# Reshaping a nanobody surface against a Nudix hydrolase domain

The target is a Nudix hydrolase domain-containing protein from the bacterium *Herpetosiphon*. Nudix enzymes typically cleave nucleoside diphosphates linked to another chemical group.

Target sequence: MQQIPRHIVTVAGGVFNQAGEILLLQSPRGGWEFPGGQVEVGESLPKALAREIFEETGVYATIERLVGVSSNLALGSVNLDFRCLYQAGQLTTSAESLAVEWIEPSQAFNVVQRPAIRARLQTMLNPCPSVSYRAYSVASRELGAAYELHTEHNF

The binder is a nanobody, a single antibody domain that meets its target mainly through three loops, CDR1 to CDR3. Residues are numbered sequentially along the chain shown, not by an antibody scheme.

Starting nanobody: QVQLQESGGGLVQAGGSLRLSCAVSGSSFSKYLVGWYRQAPGKQREFVASITGGGITGYRDSVKGRFTISRDNAKNTVYLQMNSLKPEDTAVYYCNAKLFEEIYLRDGPQYWGQGTQVTVSS

In silico complex, binder last:
Amino acid sequence: MQQIPRHIVTVAGGVFNQAGEILLLQSPRGGWEFPGGQVEVGESLPKALAREIFEETGVYATIERLVGVSSNLALGSVNLDFRCLYQAGQLTTSAESLAVEWIEPSQAFNVVQRPAIRARLQTMLNPCPSVSYRAYSVASRELGAAYELHTEHNF
Amino acid sequence: QVQLQESGGGLVQAGGSLRLSCAVSGSSFSKYLVGWYRQAPGKQREFVASITGGGITGYRDSVKGRFTISRDNAKNTVYLQMNSLKPEDTAVYYCNAKLFEEIYLRDGPQYWGQGTQVTVSS
Repeated sequence: MQQIPRHIVTVAGGVFNQAGEILLLQSPRGGWEFPGGQVEVGESLPKALAREIFEETGVYATIERLVGVSSNLALGSVNLDFRCLYQAGQLTTSAESLAVEWIEPSQAFNVVQRPAIRARLQTMLNPCPSVSYRAYSVASRELGAAYELHTEHNF
Repeated sequence: QVQLQESGGGLVQAGGSLRLSCAVSGSSFSKYLVGWYRQAPGKQREFVASITGGGITGYRDSVKGRFTISRDNAKNTVYLQMNSLKPEDTAVYYCNAKLFEEIYLRDGPQYWGQGTQVTVSS
């Protein structure tokens, strides 16, 4: 008899304003990333995403579509990436963000350093018609953590 | 159902001011995110400003400091005060209302007004 597998489910949003800039935040651990976080038990994916975007950035956004799914095999997590459109709110920082900024797409790769997040940024900026999938291993969120890509697919 | 009626558009010289109004009919005015969008000939409709029922605002960068959105819940009306107007502000301005509790859903309920023309002459 096997134990029930347990995974952490996360959501993240690439939030775009009308000028086409993407919303990024600077983590207390360093590096820039999308707003997002863990889905709570009993919480739907869209509501978790809306909650995390607002809590971390002060922004209310509408979900446009799902663009990516990732498995981090080292941490046992499944992440869902959505493109989102700005609707309201003013940028504010939180305990989870040292800075919150609208970044030009051409500059976003200059500030996003972690390889797994850079891969997801590419999908946010240039999504294919289908959902992109990646399985990778990264053992921590610290800058410099080893990154190993295992598979990529489009579904 | 919700209906929106814009007013206050017109012709003004550069540097001038106008105040747009959006009267929102129907119950539950406070439940809506109300916003202003504009569309110039040959261009896509673009976001200008928005305000939640609780008074949280958002602005397009090019209008920050010149435009102010406000709401009067007693009159079910949202205002856009437009100062220091420039010729590039010339457009049809549309009021939009989106049900705030469903704002995260693309196909959530939303409503548009018919638009009001703003023309800024140089």

Structures and binding outcomes alike were computed here, and none was measured.

In the starting model, the nanobody sat against target strand residues 60 to 65 and 86 to 88, with a helical patch around Pro46, Lys47 and Ala50 alongside. CDR3 did much of the work. Its Tyr104 packed on that patch and paired backbone to backbone with the target's Ile63, Phe100 lay on the target's Tyr60, and the side chain of Arg106 hydrogen-bonded to the backbone of Glu64. From CDR1, Leu33 packed on Gln87 and Ala88. From CDR2, the Ser50 side chain hydrogen-bonded to the backbone of Gln87. One awkward feature was the nanobody's Asp61, which sat near the target's Glu21, a like charge.

Each mutant below was built on the parent sequence, meaning the best design so far, and compared with it.

## Gly58 to Gln, Phe100 to Leu, Tyr104 to Leu

This mutant combined one CDR2 replacement, at Gly58, with two in CDR3. Its predicted interface was likely far worse than the parent's, so the starting sequence stayed the parent.

In the parent, Phe100 packed on the target's Tyr60, while Tyr104 covered Pro46, Lys47 and Ala50. Gly58 only grazed Tyr86 and Gly89. The model found no reliable placement for the mutant, so its new contacts can't be read. Losing two aromatic rings may have hurt, but with three changes at once none can be singled out.

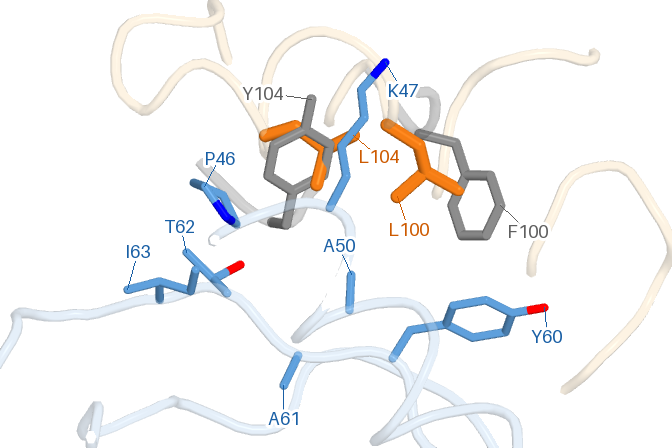
Tyr104 to Leu and Phe100 to Leu, laid onto the parent pose, near target residues Pro46, Lys47, Ala50, Tyr60, Ala61, Thr62 and Ile63; old side chains are gray, new ones orange and the target's residues blue. Each close-up shows one of several predicted models, with close polar atoms joined by dashes; the text counts only contacts that most of the models share.

## Arg106 to Leu

This single replacement was near the end of CDR3. Predicted affinity improved on the parent's, and Leu106 was carried forward.

The Arg106 side chain had hydrogen-bonded to the backbone of the target's Glu64. Leu106 gave that up and packed on Thr62 instead. A plausible reading is that an uncharged, greasy side chain suits this spot better than a charged one, even at the price of a hydrogen bond.

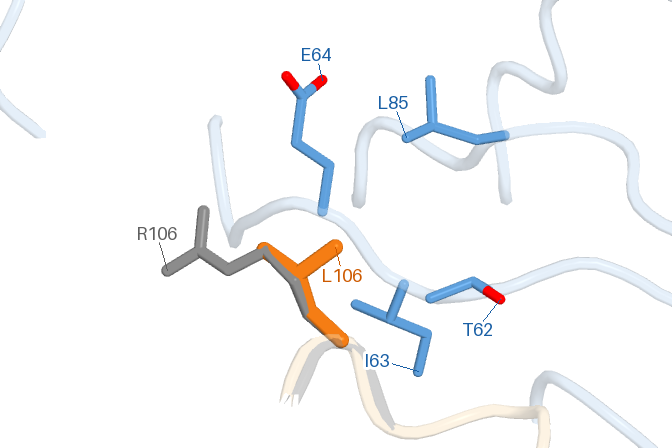
Arg106 to Leu, with target residues Thr62, Ile63, Glu64 and Leu85.

## Thr57 to Tyr, Phe100 to Arg

Here a CDR2 replacement was paired with one in CDR3. According to the prediction, the mutant bound the target far worse than the parent, which was kept.

Thr57 had hydrogen-bonded to the target's Gln90 through both its backbone and its side chain, and Phe100 had packed on Tyr60. Neither new residue could be placed with confidence. Tyrosine is much bulkier than threonine, and arginine brings charge to a spot where an aromatic ring had been. Either could be to blame, and the pair doesn't separate them.

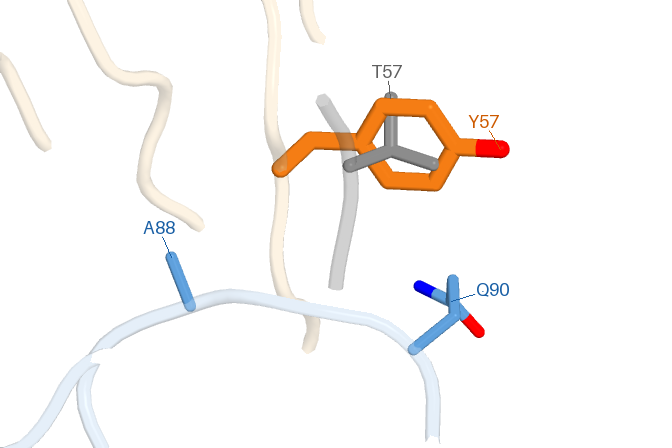
Thr57 to Tyr, with target residues Ala88 and Gln90.

## Phe100 to Tyr, Leu105 to Met, Leu106 to Pro

All three replacements fell in CDR3. Binding to the target was predicted to be enhanced, and the triple mutant became the parent.

The whole nanobody shifted in the model. Tyr100 packed on the target's Ala61 and Thr62, and its side chain hydrogen-bonded to the backbone of Ala61. Met105 reached Pro46, where Leu105 had made only slight contact with Thr62. Pro106 packed on Ile63 and Glu64. Elsewhere, Ile56 gained Ala88, Ile103 gained Pro46, and Glu102 packed on Lys47, its opposite in charge. In exchange, Phe47 lost its backbone hydrogen bond to Gln18 and its packing on Tyr86, and Leu33 lost Ala88. The gain probably reflects closer CDR3 packing overall, and credit can't be divided among the three.

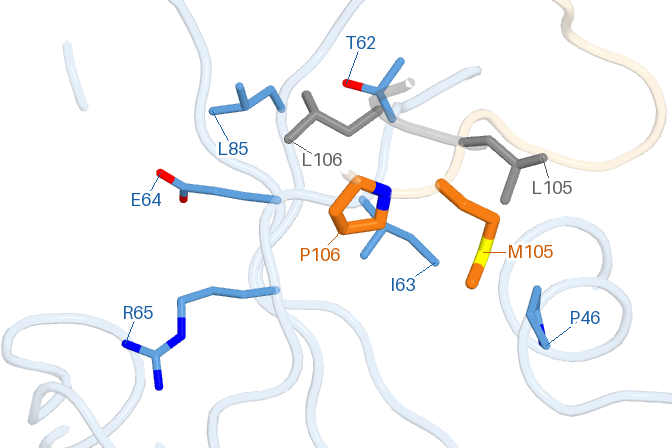
Leu106 to Pro and Leu105 to Met, with target residues Pro46, Thr62, Ile63, Glu64, Arg65 and Leu85.

## Leu33 to Ile

This CDR1 replacement exchanged one greasy side chain for another of the same size. It was likely a severe setback, and Leu33 was retained.

In the parent, Leu33 packed on the target's Gln87. The mutant gave no dependable pose. Isoleucine differs from leucine only in where its side chain branches, so shape may matter here, but the contacts don't explain so large a drop.

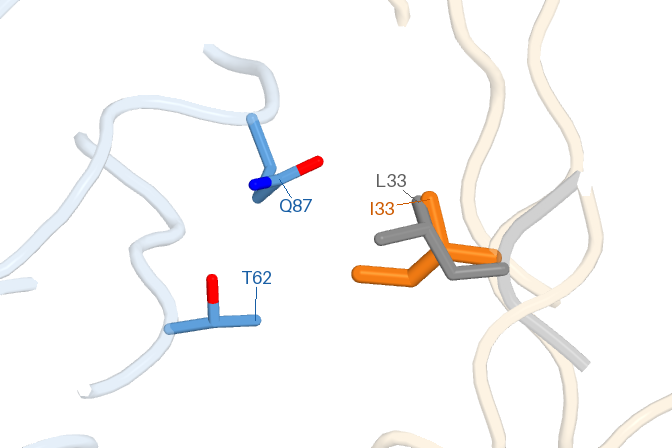
Leu33 to Ile, with target residues Thr62 and Gln87.

## Gly58 to Leu

This was a single replacement in CDR2. The predicted interface was likely far worse than the parent's, and glycine stayed.

Gly58 has no side chain beyond a hydrogen, and it only brushed the target's Tyr86, Gln87 and Ala88. With leucine there, the predicted complex lost its definition. The likeliest explanation is size: a side chain may not fit where glycine lay so close to the target.

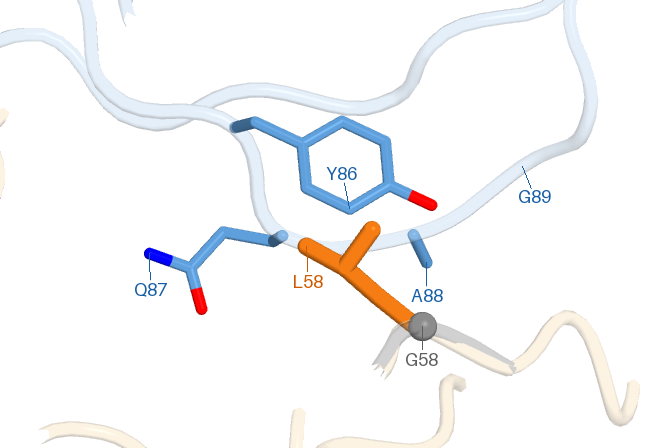
Gly58 to Leu, laid onto the parent pose, with target residues Tyr86, Gln87, Ala88 and Gly89.

## Thr52 to Val, Gly54 to Asn

Both replacements were in CDR2. Predicted affinity rose above the parent's, and both were carried forward.

Thr52 already packed on the target's Tyr60, and Val52 continued to do so. Gly54 had made no steady contact, whereas Asn54 formed a hydrogen bond to Tyr60. That new bond is the visible gain and may account for the improvement, though valine's contribution wasn't tested separately.

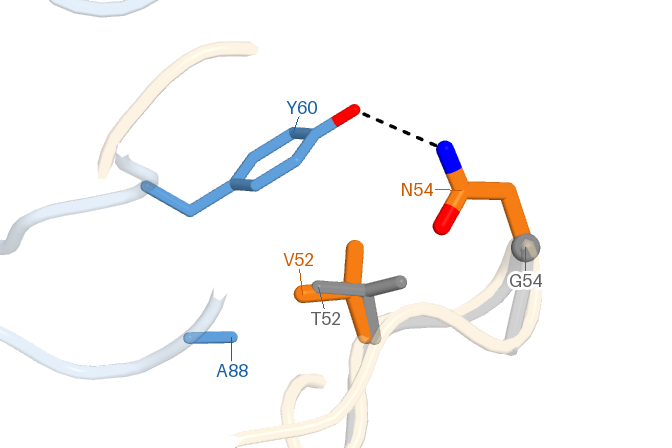
Thr52 to Val and Gly54 to Asn, with target residues Tyr60 and Ala88.

## Val52 to Thr, Tyr104 to Ile

This mutant restored the original Thr52 in CDR2 and replaced Tyr104 in CDR3. According to the prediction, it bound the target far worse than the parent, which was kept.

This time the mutant's contacts could be read. Thr52 still packed on the target's Tyr60, and Ile104, like Tyr104, packed on Thr62 and paired with the backbone of Ile63. What disappeared was the hydrogen bond from Asn54 to Tyr60. The close approach of Asp61 to Glu21 also went, which should have been no loss. Losing the tyrosine ring may matter too, but the contacts don't fully explain the size of the decline.

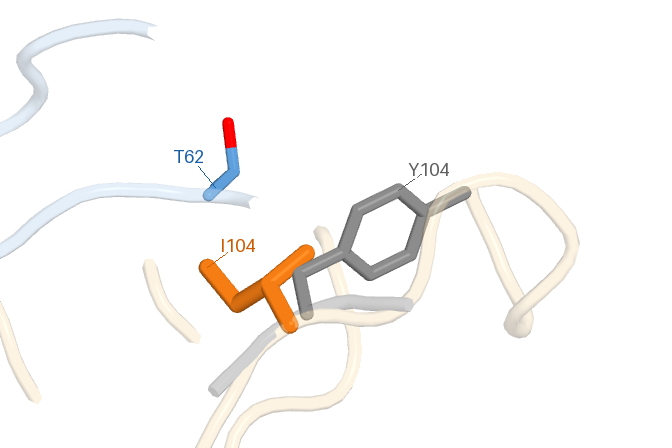
Tyr104 to Ile, with target residue Thr62.

## Ser50 to Glu, Thr57 to Ile

Two CDR2 positions changed together. Binding was predicted to be greatly reduced, and the parent stood.

The small Ser50 side chain had hydrogen-bonded to the backbone of the target's Gln87, while Thr57 had paired backbone to backbone with Gly89. No trustworthy arrangement emerged for the mutant. Glutamate is longer than serine and charged, which may not suit a close contact, but the isoleucine could equally share the blame.

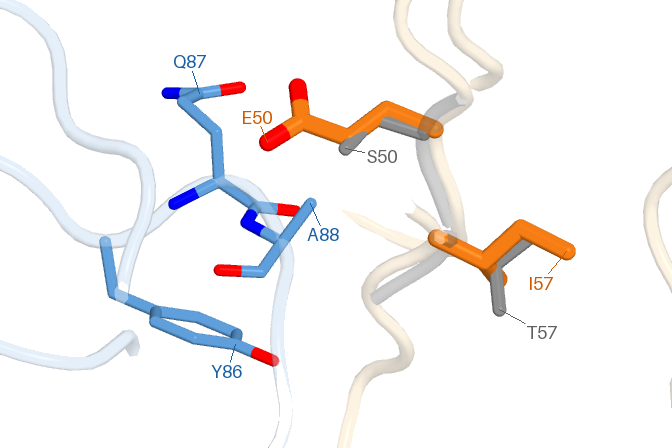
Ser50 to Glu and Thr57 to Ile, laid onto the parent pose, with target residues Tyr86, Gln87 and Ala88.

## Gly58 to Leu, Tyr100 to Phe

This mutant put leucine at position 58 and removed the hydroxyl of Tyr100. It was likely a major setback, and neither replacement was kept.

Tyr100 had packed on the target's Ala61 and Thr62 and hydrogen-bonded to the backbone of Ala61, a bond phenylalanine's side chain can't make. The model didn't commit to a pose. Since Gly58 to Leu had already failed alone in an earlier parent, this result says little about Phe100.

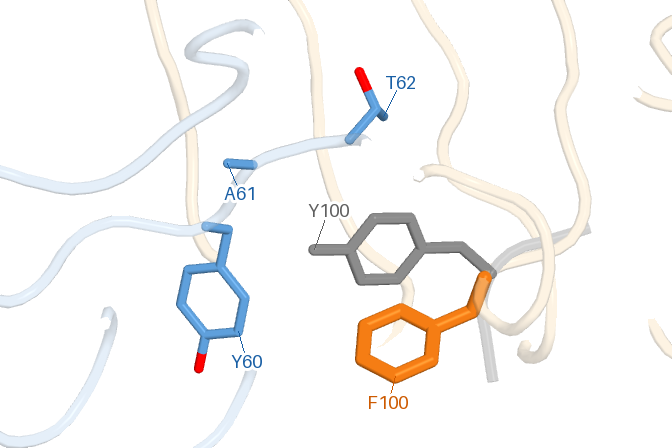
Tyr100 to Phe, laid onto the parent pose, with target residues Tyr60, Ala61 and Thr62.

## Gly58 to Lys

This CDR2 replacement introduced a long, charged side chain. The predicted interface was likely far worse than the parent's, and Gly58 was kept.

Glycine made only light contact with the target's Tyr86, Gln87, Ala88 and Gly89, and lysine left the complex without a clear placement. As with leucine, added bulk is the simplest explanation.

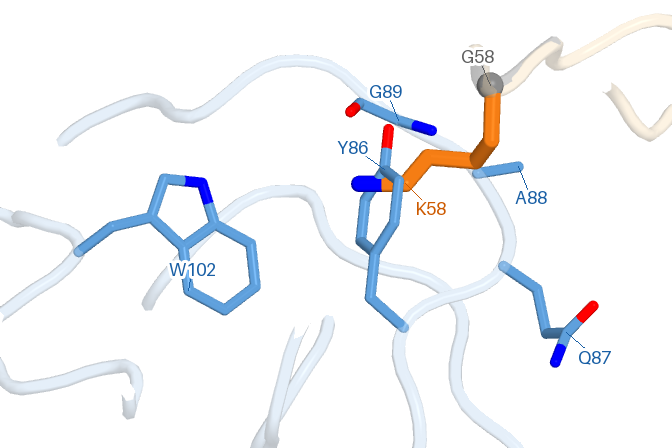
Gly58 to Lys, laid onto the parent pose, with target residues Tyr86, Gln87, Ala88, Gly89 and Trp102.

## Ser50 to Asp

This lone CDR2 replacement exchanged a hydroxyl for a negative charge. Predicted affinity fell far below the parent's, so serine remained.

The Ser50 side chain had hydrogen-bonded to the backbone of the target's Gln87. With aspartate, no convincing pose appeared. Aspartate is only modestly larger than serine, so its charge may be the greater problem.

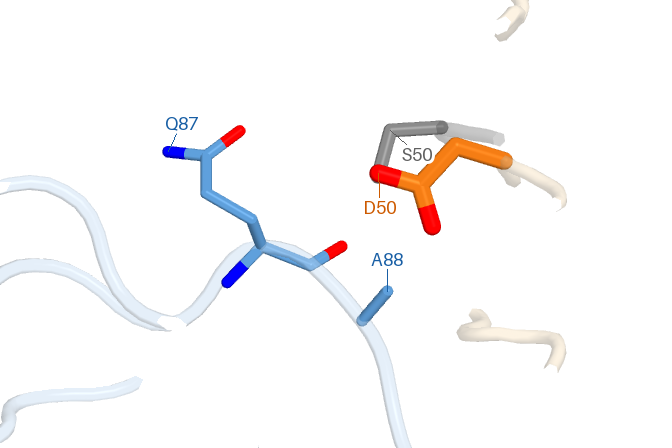
Ser50 to Asp, with target residues Gln87 and Ala88.

## Ser50 to Gln

Glutamine is polar like serine, but longer and uncharged. According to the prediction, this mutant bound far worse than the parent, which was unchanged.

The hydrogen bond from Ser50 to the Gln87 backbone could not be shown to survive in any form, because the model was unsure of the whole complex. Charge can't be the cause here, so length probably matters as well.

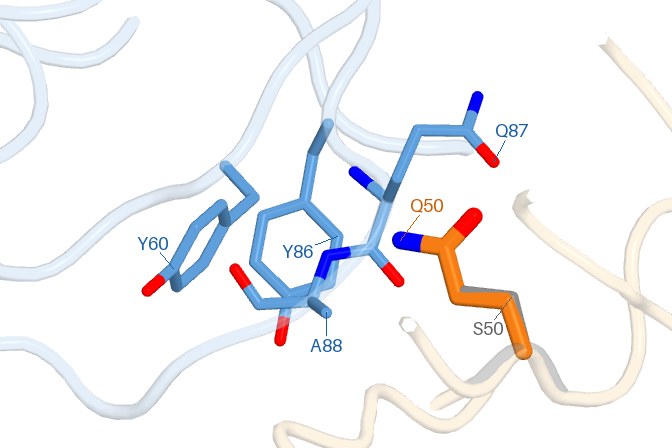
Ser50 to Gln, laid onto the parent pose, with target residues Tyr60, Tyr86, Gln87 and Ala88.

## Ser50 to Lys

This replacement brought a long side chain with a positive charge. Binding was predicted to be sharply reduced, and Ser50 stayed.

The parent's compact contact with the backbone of the target's Gln87 had no readable successor. Lysine is both longer than serine and charged, and either property could be unwelcome.

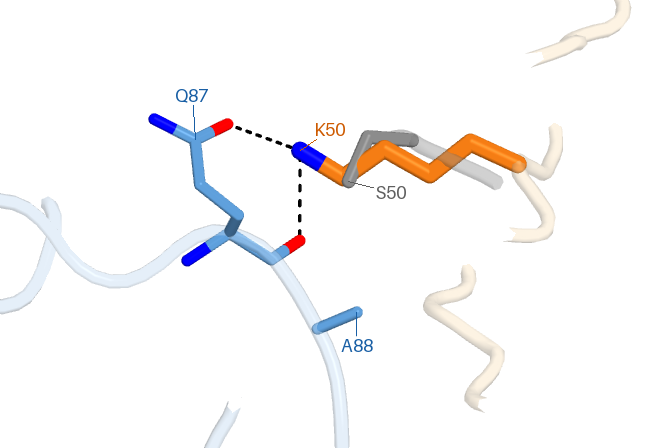
Ser50 to Lys, with target residues Gln87 and Ala88.

## Gly58 to Asn, Tyr100 to Trp

This mutant joined a CDR2 replacement to an aromatic exchange in CDR3. It was likely a serious setback, and the parent was retained.

Tryptophan is larger than tyrosine and lacks the hydroxyl of Tyr100, whose side chain had bonded to the backbone of the target's Ala61. Asparagine, meanwhile, added bulk where Gly58 skimmed the target. The interface could not be resolved, and the two effects remain entangled.

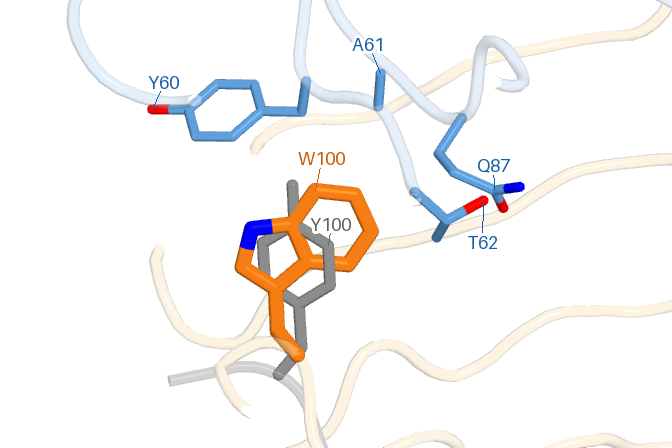
Tyr100 to Trp, laid onto the parent pose, with target residues Tyr60, Ala61, Thr62 and Gln87.

## Leu33 to Gln, Tyr59 to Met

One replacement was in CDR1, the other in CDR2. The predicted interface was likely far worse than the parent's, and both original residues were kept.

Leu33 had packed on the target's Gln87, while Tyr59 had only slight contact with Tyr86. The model offered no firm pose. Putting a polar side chain in place of greasy Leu33 may have cost packing, but the methionine can't be excluded.

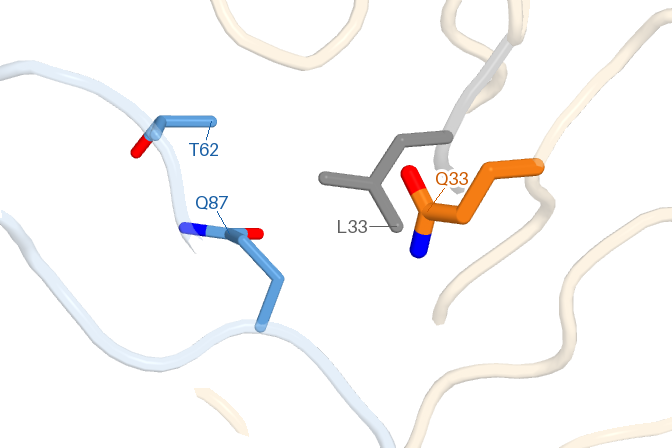
Leu33 to Gln, with target residues Thr62 and Gln87.

## Gly58 to Tyr

This single CDR2 replacement set a large aromatic ring in glycine's place. Predicted affinity dropped far below the parent's, and Gly58 was kept.

The glycine had lain lightly against the target's Tyr86, Gln87, Ala88 and Gly89. Tyrosine gave no settled pose, which is consistent with too little room for a side chain.

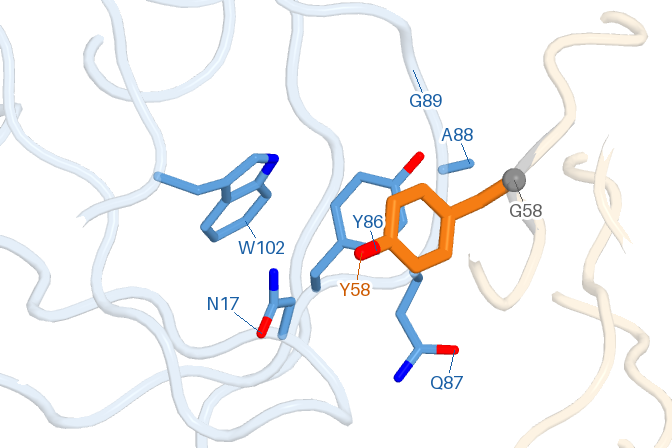
Gly58 to Tyr, laid onto the parent pose, with target residues Asn17, Tyr86, Gln87, Ala88, Gly89 and Trp102.

## The best design

The overall best was the parent that emerged from the Thr52 to Val and Gly54 to Asn mutant. It also carried Tyr100, Met105 and Pro106, and was predicted to bind far better than the starting nanobody.

Final nanobody: QVQLQESGGGLVQAGGSLRLSCAVSGSSFSKYLVGWYRQAPGKQREFVASIVGNGITGYRDSVKGRFTISRDNAKNTVYLQMNSLKPEDTAVYYCNAKLYEEIYMPDGPQYWGQGTQVTVSS

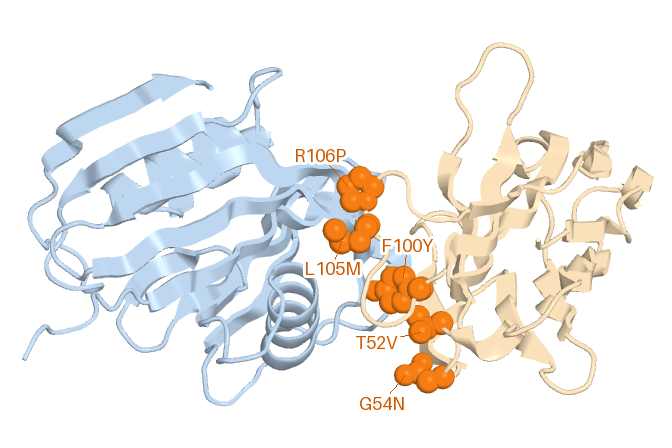
The whole final complex, with the target in pale blue, the nanobody in pale orange and the side chains that differ from the start as orange spheres.

## What this target wants from a binder

The predictions favor a CDR3 that packs closely along target residues 60 to 64 and the neighboring helical patch. Position 106 favored an uncharged side chain: leucine improved on arginine, and proline did well alongside two other changes. Tyrosine at 100 and methionine at 105 belonged to that same successful trio. Leucine, arginine, phenylalanine and tryptophan at 100 all appeared in losing mutants, but never alone. Tyr104 also looks worth keeping, though its two replacements were likewise tested in company.

In CDR2, the predictions favor valine at 52 with asparagine at 54, facing the target's Tyr60, though only as a pair. Position 50 wants serine, small and able to hydrogen-bond to the backbone of Gln87. Aspartate, glutamine and lysine each failed there alone. Position 58 wants glycine: leucine, lysine and tyrosine each failed alone, so side chains there are best avoided. Thr57 is a cautious keep, since both its replacements were tested with other changes.

In CDR1, Leu33 should stay, as even isoleucine was predicted to be far worse. One blemish remains in the final model: the nanobody's Asp61 still sits near the target's Glu21, and no mutant tested a replacement there.